Target, a NIPSNAP domain-containing protein from bacteria: MRLHEVHAVGDEGCRTSLSGDMTMKWKILAIVGFTFGVLGTGWGLSAQQVESKVFELRIYKATAGKRAELSDRFRDHTAAMFEQAGMENVAYWTAATGPDVDDTFVYMLGYPSLEARDEMWRTLGQNEEFQRIIVAAEQDPSRKLAAEINARMLVPTSYSALK

Starting design, a minibinder of 80 residues: MKKEIIKQIEEFLNSKGIPYQIAIMQDENGKDVIEIFALTIDSGEDPKWLEFKEFLKENFKDKVKEFETYDKTAEVKIYL

Predicted structure:
């Protein structure tokens, strides 16, 4: 396996590399002209690709013994910064069961699209208070509160209350 | 193994002063994928990001299945 042999040759980039960011960005660009059919009265295309809101479930394993401090940092700082970046704060949880239950902190963010997710995270990265409070802490092993982050991208079903 | 890979990546990026975000995602088969992107670097061709890509090649080319990189964005996906 080789780092520089990842050639997203056209067929992977066009079809299945569904690595979210690349494929969605390109589909969105190609579909911009598709919105010409919005009027639907004789000048536009009849078919419309419906963009759907997407959600991200983020599962943190806090540094051992630090879950309460991690939760407080989200409450007091990070959640507001997410909102400032345009992200939707959907919900925040601690684990009730399972391995690492005492260290597990979970939350969900909403985005208008996968491309918007990437842009909003970059906007968050430019936030000086985010850099000063969260990034600085997470780059210092003695202050780090988030030991591991697992993420899942989700598309709502038509019957979801959240969509 | 993924924890050790992530630790070494974090040490490198911290040593270069590159703010980043790392999350473990899954591919379509449920296998772990390490997603890394720079928070303040906009281009995959930025010299600091090119240096990071070379670090990945030098240290992990024989330990992971595949790297996915992008010219237009400072992002890497590591397929384990």
């Amino acid at each position: 396996m080789r780092l520089h042999e990842v050639h997203a040759v056209g067929d992977e980039g066009c079809r299945t590399s569904l690595s979210g960011d690349m494929t969605m960005k390109w589909k969105i660009l190609a579909i911009v002209g598709f919105t010409f059919g919005v009027l639907g009265t004789g000048w536009g295309l009849s078919a419309q690709q419906v963009e759907s809101k997407v959600f991200e479930l983020r599962i943190y394993k806090a540094t051992a013994g630090k879950r309460a401090e991690l939760s407080d940092r989200f409450r007091d700082h990070t959640a507001a910064m997410f909102e400032q970046a345009g992200m939707e704060n959907v919900a925040y949880w601690t684990a009730a069961t399972g391995p690492d239950v005492d260290d597990t902190f979970v939350y969900m963010l909403g985005y208008p699209s996968l491309e918007a997710r990437d842009e909003m995270w970059r906007t968050l990265g430019q936030n000086e208070e985010f850099q000063r409070i969260i990034v600085a802490a997470e780059q210092d092993p003695s202050r780090k509160l988030a030991a591991e982050i697992n993420a899942r991208m989700l598309v709502p079903t038509s019957y979801s209350a959240l969509k | 193994m993924k924890k050790e890979i992530i630790k070494q990546i974090e040490e490198f990026l911290n040593s270069k002063g590159i703010p980043y975000q790392i999350a473990i995602m899954q591919d379509e088969n449920g296998k772990d994928v390490i997603e890394i992107f720079a928070l303040t670097i906009d281009s995959g061709e930025d010299p600091k990001w090119l240096e990071f890509k070379e670090f990945l090649k030098e240290n992990f080319k024989d330990k992971v299945k595949e790297f996915e990189t992008y010219d237009k964005t400072a992002e890497v996906k590591i397929y384990l």

The site on the target has two parts. One is a group of strands: E56 and R58, and the run E148, I149, N150, A151, R152, M153. The other is helical, and includes R117, D118, W121, R122, G125, Q126, E128, F130, Q131, V135 and Q139. It mixes greasy patches with charges of both signs. In the starting design, binder strand 1 lies along the target's 148–153 strand, with I24 sharing backbone H-bonds with I149 and A151. Binder helix 1 lies near K144 and Q139, and binder strands 2, 3 and 4 mostly face the target's helices.

Both the structures and the effects described here are computed, the effects from scores of the interface; nothing was measured in an experiment. Each variant is compared with the reference, meaning the best design so far, which at first is the starting design.

What does E10K do, reversing the charge of a residue on binder helix 1?

Result: The edit is computed to be unfavorable, and the reference stays as it is. In the reference, E10 forms a salt bridge with the target's K144. With K10 the model no longer places the binder with confidence, so no new contacts can be read. A likely reason is charge: lysine facing K144 swaps attraction for repulsion.

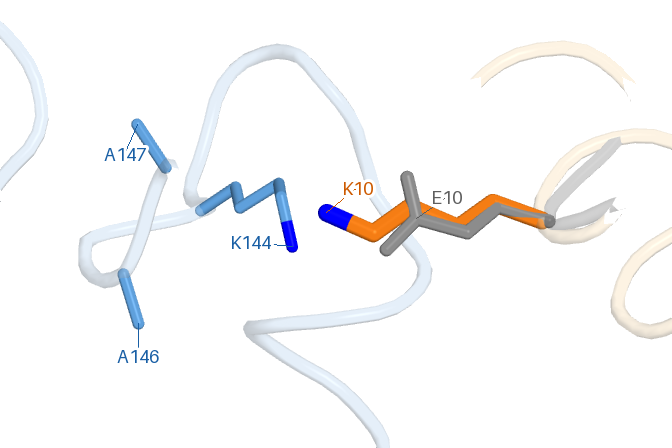
Close-up of E10K, laid onto the earlier design's pose, with the old side chain gray, the new one orange and the target's K144, A146 and A147 blue. Throughout, dashed lines are the polar contacts of just the one model drawn; only those that persist from model to model count as bonds in the text.

What does Q26K do, putting a positive charge at the end of binder strand 1?

Result: This variant ranks higher than the reference and replaces it. Q26 packs against the target's R152, and K26 still does, although the two now carry like charge. The pose shifts, I24 adds a backbone H-bond to R152, and F67 comes to rest against L18 of the target. The local contact does not explain the gain, since like charges should repel; the new contacts elsewhere may contribute.

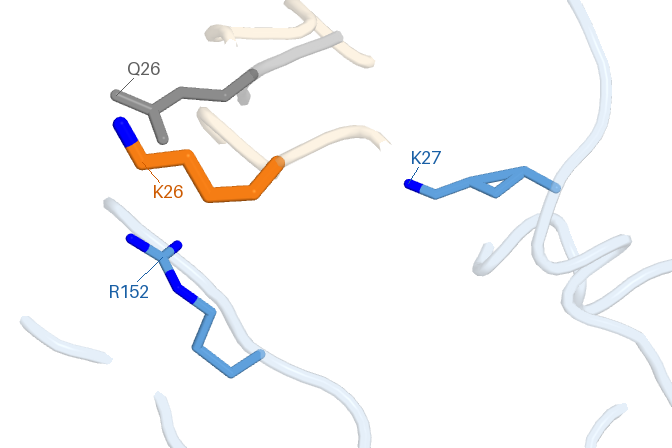
Close-up of Q26K, with the target's K27 and R152.

What does I24Y do, placing a large aromatic ring in the middle of binder strand 1?

Result: The predicted effect is strongly negative, and the edit is not kept. I24 packs against the target's E148 and N150, while its backbone H-bonds with I149, A151 and R152. With Y24 the model finds no dependable placement for the binder. The ring may simply be too bulky for a place that isoleucine fills.

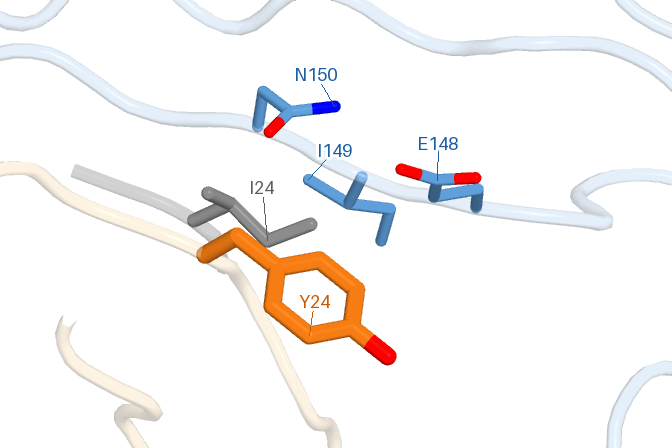
Close-up of I24Y, with the target's E148, I149 and N150.

What does I24A do, shrinking the same side chain instead?

Result: This variant is also predicted to bind much more weakly, so I24 stays in the reference. The contacts at stake are the same: packing on E148 and N150, and backbone H-bonds with I149, A151 and R152. Again no trustworthy pose emerges. Alanine could form the same backbone H-bonds in principle, but it offers little surface for packing. Taken with I24Y, this suggests that the position wants a greasy side chain of middling size.

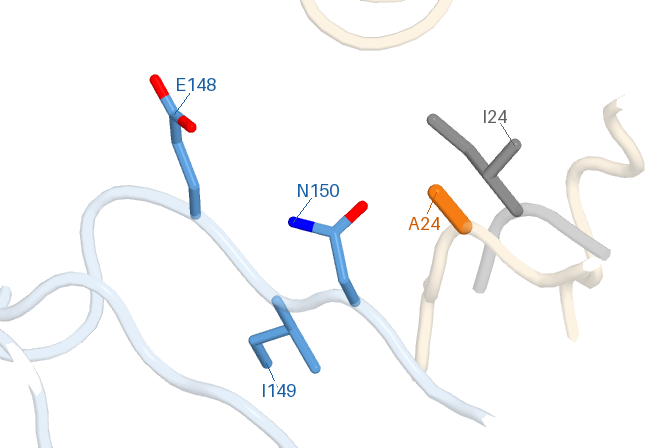
Close-up of I24A, with the target's E148, I149 and N150.

What does E10D do, keeping the negative charge on binder helix 1 but shortening the side chain?

Result: The edit is computed to be about neutral, and the reference does not change. E10 has a salt bridge with the target's K144, whereas D10 makes only slight contact with it, probably because aspartate is shorter. The pose also shifts, and F67 loses its packing on L18. Losing the salt bridge costs little here, so the harm from E10K may owe more to the added positive charge than to the missing bridge.

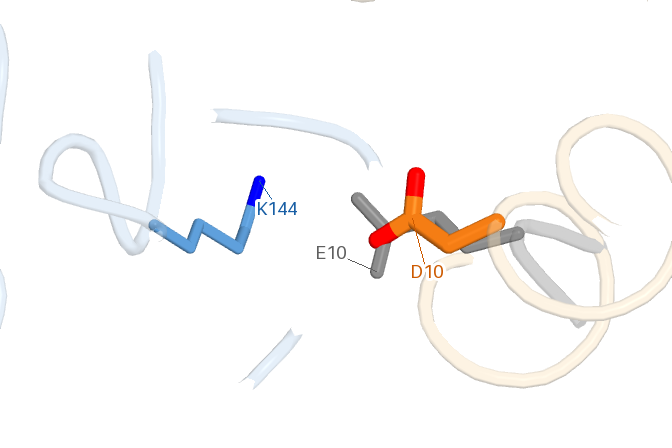
Close-up of E10D, with the target's K144.

What does L50E do, exchanging a greasy residue on binder helix 2 for a charged one?

Result: This variant is predicted to bind more tightly, and it becomes the reference. Neither L50 nor E50 has a steady contact with the target, so the contacts at this position cannot explain the gain. Elsewhere the pose shifts: K72 gains a salt bridge with the target's E119 and T73 packs on D118, while E10 loses its salt bridge with K144 and N14 its packing on Q139. These changes accompany the improvement, but do not show what causes it.

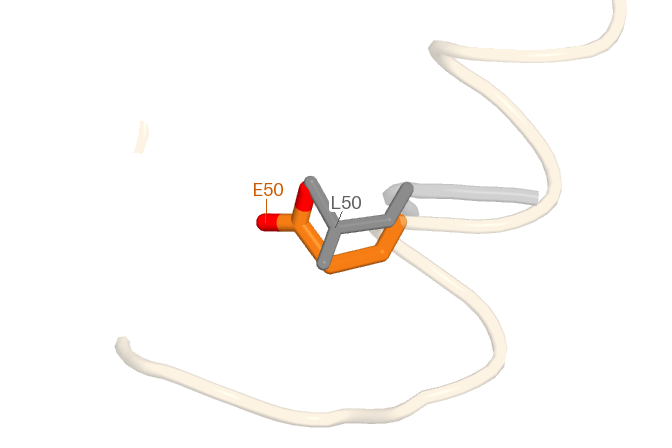
Close-up of L50E, where no target residue is close enough to be drawn.

What does M25L do, trading one greasy side chain on binder strand 1 for another?

Result: The variant ranks lower, and M25 is retained. M25 packs on both A151 and M153 of the target; L25 keeps A151 but loses M153. Leucine is shorter than methionine, which may be why it covers less. In the shifted pose Q21 also loses its packing on W121, while E35 moves out of an unhelpful like-charge pairing with the target's E56, a relief that evidently does not rescue the variant.

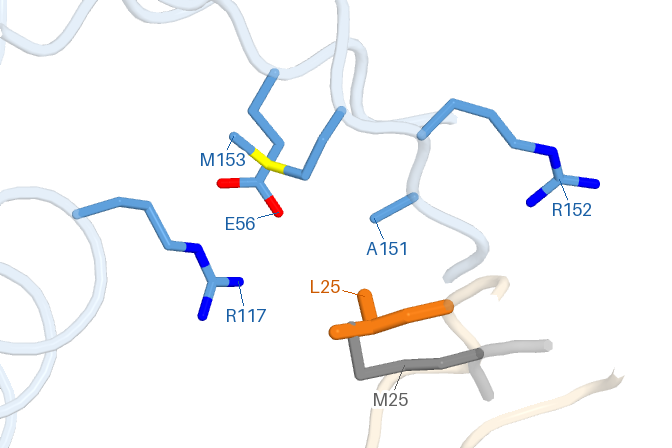
Close-up of M25L, with the target's E56, R117, A151, R152 and M153.

What does Y20K do, replacing an aromatic residue at the start of binder strand 1 with a long, charged one?

Result: There is next to no predicted change, and the reference keeps Y20. Y20 packs on the target's Q139. K20 also packs there, and adds two H-bonds to Q139, one from its backbone and one from its side chain. Around it the contacts are reshuffled: P19 gains packing on Q139, and Y70 packs on and H-bonds to R122, but N14 loses its H-bond to Q139, Q21 its packing on W121 and I24 its packing on N150. Gains and losses may roughly cancel.

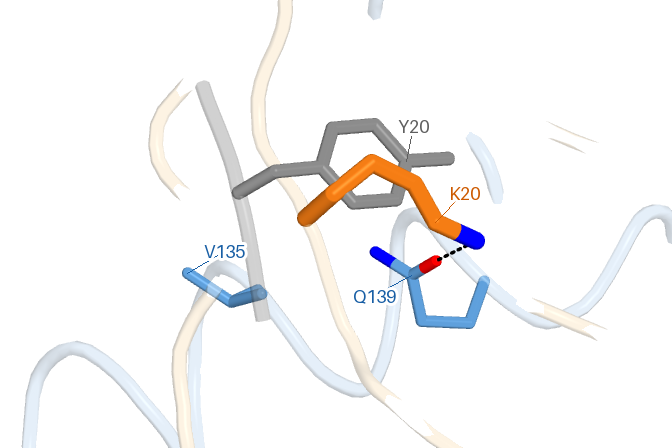
Close-up of Y20K, with the target's V135 and Q139.

What does Y20L do, making that same position purely greasy?

Result: The edit is computed to be highly unfavorable, and it is dropped. Y20 packs on Q139, but L20 has only a faint contact with V135 of the target. K72 also loses its salt bridge with E119. Tyrosine and lysine both hold on to Q139 and leucine does not, so a long side chain with a polar end seems to suit this polar neighbor.

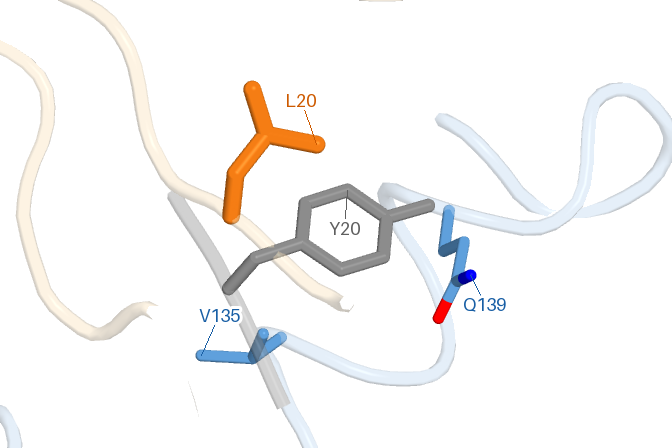
Close-up of Y20L, with the target's V135 and Q139.

What does E75Q do, removing a negative charge from binder strand 4?

Result: The predicted effect is positive, and this variant is the new reference. E75 sits near the target's D118, which has the same charge. Q75 instead H-bonds to and packs on R122. The simplest inference is that neutral glutamine ends a repulsion while remaining polar. With the pose shift, Y20 gains a backbone H-bond to Q139 and Y70 packs on R122. K72 loses its salt bridge with E119, Q21 loses W121, and E35 leaves its like-charge pairing with E56.

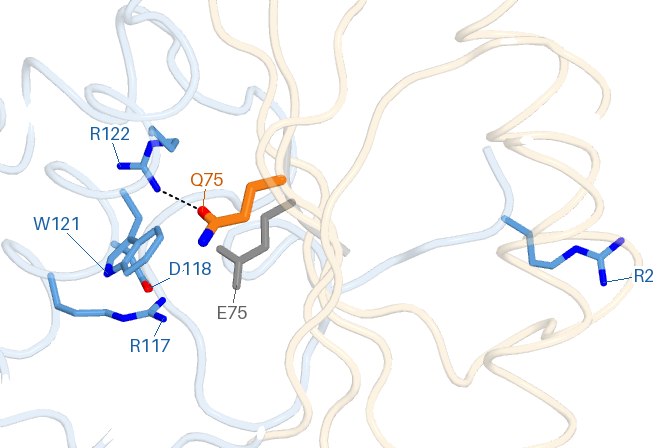
Close-up of E75Q, with the target's R2, R117, D118, W121 and R122.

What does F67Q do, making an aromatic position on binder strand 3 polar?

Result: The variant ranks level with the reference, which is left unchanged. Neither F67 nor Q67 has a steady contact with the target, which fits the small effect. In the shifted pose T40 packs on Q131, I41 forms a backbone H-bond to R122 and K72 a salt bridge with E115, while Y70 loses its packing on R122 and Q75 its H-bond there.

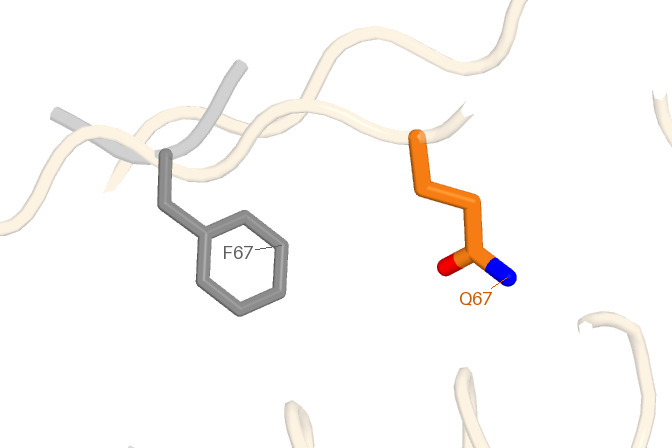
Close-up of F67Q, with the old binder laid onto the new pose and no target residue close enough to be drawn.

What does K65Y do, putting an aromatic residue elsewhere on binder strand 3?

Result: The edit makes no real difference to predicted binding, and K65 stays. K65 only grazes the target's E12, whereas Y65 packs on H7 and shares a backbone H-bond with it. Q21 also gains an H-bond to R58 and packing on I149, and L39 packs on V135. Why these added contacts bring no improvement is not clear from the contacts themselves.

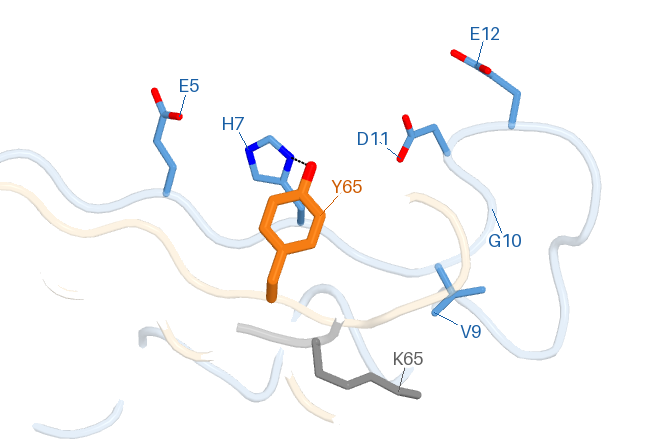
Close-up of K65Y, with the target's E5, H7, V9, G10, D11 and E12.

What does L39Y do, enlarging a greasy residue on binder strand 2 into an aromatic one?

Result: The variant ranks higher, and the reference now carries Y39. L39 has no steady contact in the reference, while Y39 packs on G125, F130, Q131 and V135 of the target. The larger aromatic side chain probably covers more of this mostly greasy patch. P19 also gains packing on Q139, Y70 a backbone H-bond to Q126, and K72 a salt bridge with E128.

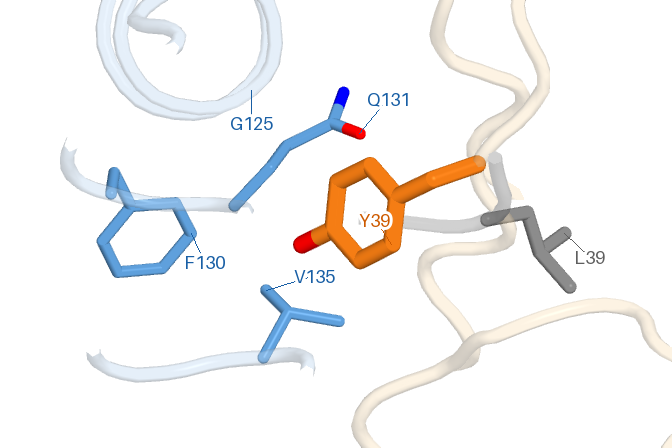
Close-up of L39Y, with the target's G125, F130, Q131 and V135.

What does K72R do, swapping one positive residue for another in a binder loop?

Result: Predicted binding is about the same, and K72 remains. K72 forms a backbone H-bond to the target's Q126 and a salt bridge with E128. R72 keeps the first and loses the second as the pose shifts. The salt bridge therefore does not appear decisive, perhaps because the positive charge is still present nearby.

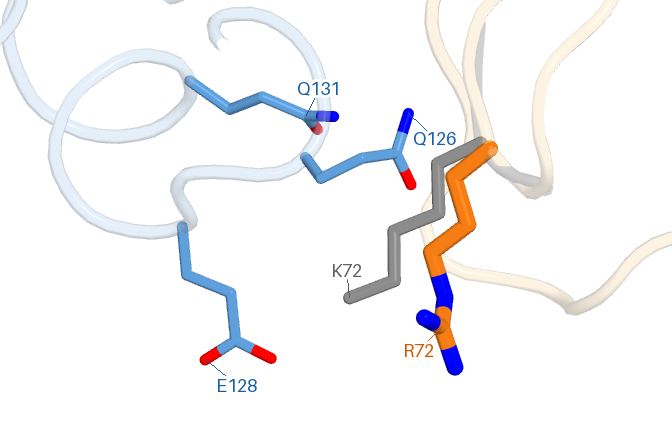
Close-up of K72R, with the target's Q126, E128 and Q131.

What does T73H do, placing a larger, ringed side chain on binder strand 4?

Result: The variant is predicted to bind more weakly, and T73 is kept. T73 H-bonds to the target's Q126. H73 packs on G125 and Q126, and its side chain H-bonds to the backbone of G125, so the local contacts look richer. Elsewhere, Y20 loses its backbone H-bond to and packing on Q139, and M25 its packing on A151, while P19 gains V135 and E138 and Y20 gains K144. The bulkier ring may cost more on strand 1 than it earns on strand 4.

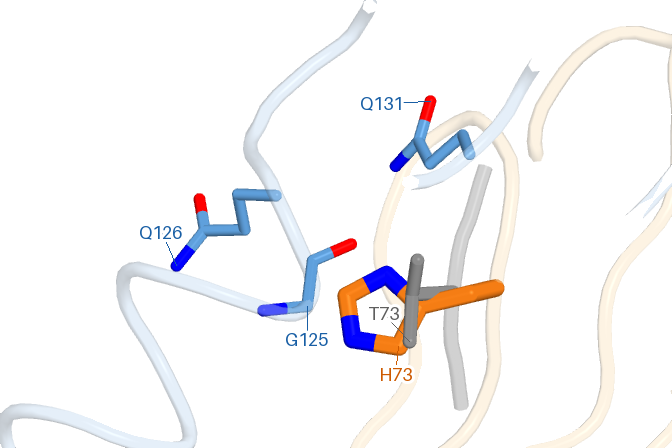
Close-up of T73H, with the old binder laid onto the new pose and the target's G125, Q126 and Q131.

The best design overall is the starting design with Q26K + L50E + E75Q + L39Y, and it is predicted to bind far more tightly than the start.

Final design: MKKEIIKQIEEFLNSKGIPYQIAIMKDENGKDVIEIFAYTIDSGEDPKWEEFKEFLKENFKDKVKEFETYDKTAQVKIYL

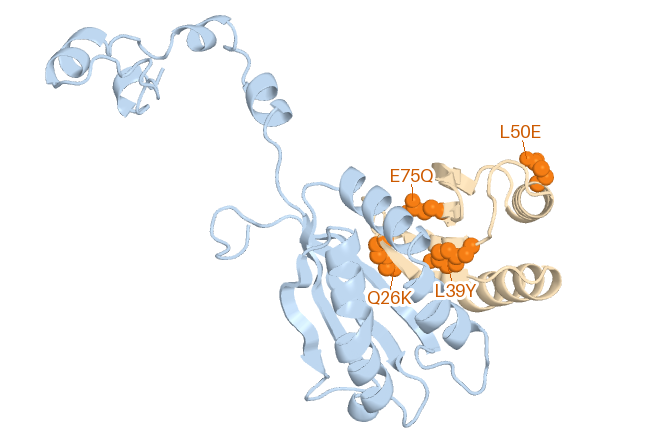
The whole final complex, with the target pale blue, the binder pale orange, and the side chains that differ from the start shown as orange spheres.

What does this target want from a binder, as far as the predictions go? They favor a strand laid along the target's 148–153 strand, with isoleucine at 24, since both a larger and a smaller side chain fail there, and methionine at 25, which reaches A151 and M153. At 20 they favor a long side chain that can hold Q139; tyrosine and lysine serve about equally, and leucine does poorly. At 26 lysine is preferred to glutamine, for reasons the contacts leave open.

Against the helices, the predictions favor a broad aromatic at 39 over G125, F130, Q131 and V135, a neutral polar residue at 75 beside D118 and R122, and small threonine rather than histidine at 73. At 72 either positive residue will do. Position 10 tolerates either acid but not lysine near K144. Glutamate at 50 helps without touching the target, while changes at 65 and 67 matter little. Things to avoid are a negative charge facing D118, a positive one facing K144, and judging an edit only by the contacts it adds, since K65Y and T73H both add local contacts without any predicted gain.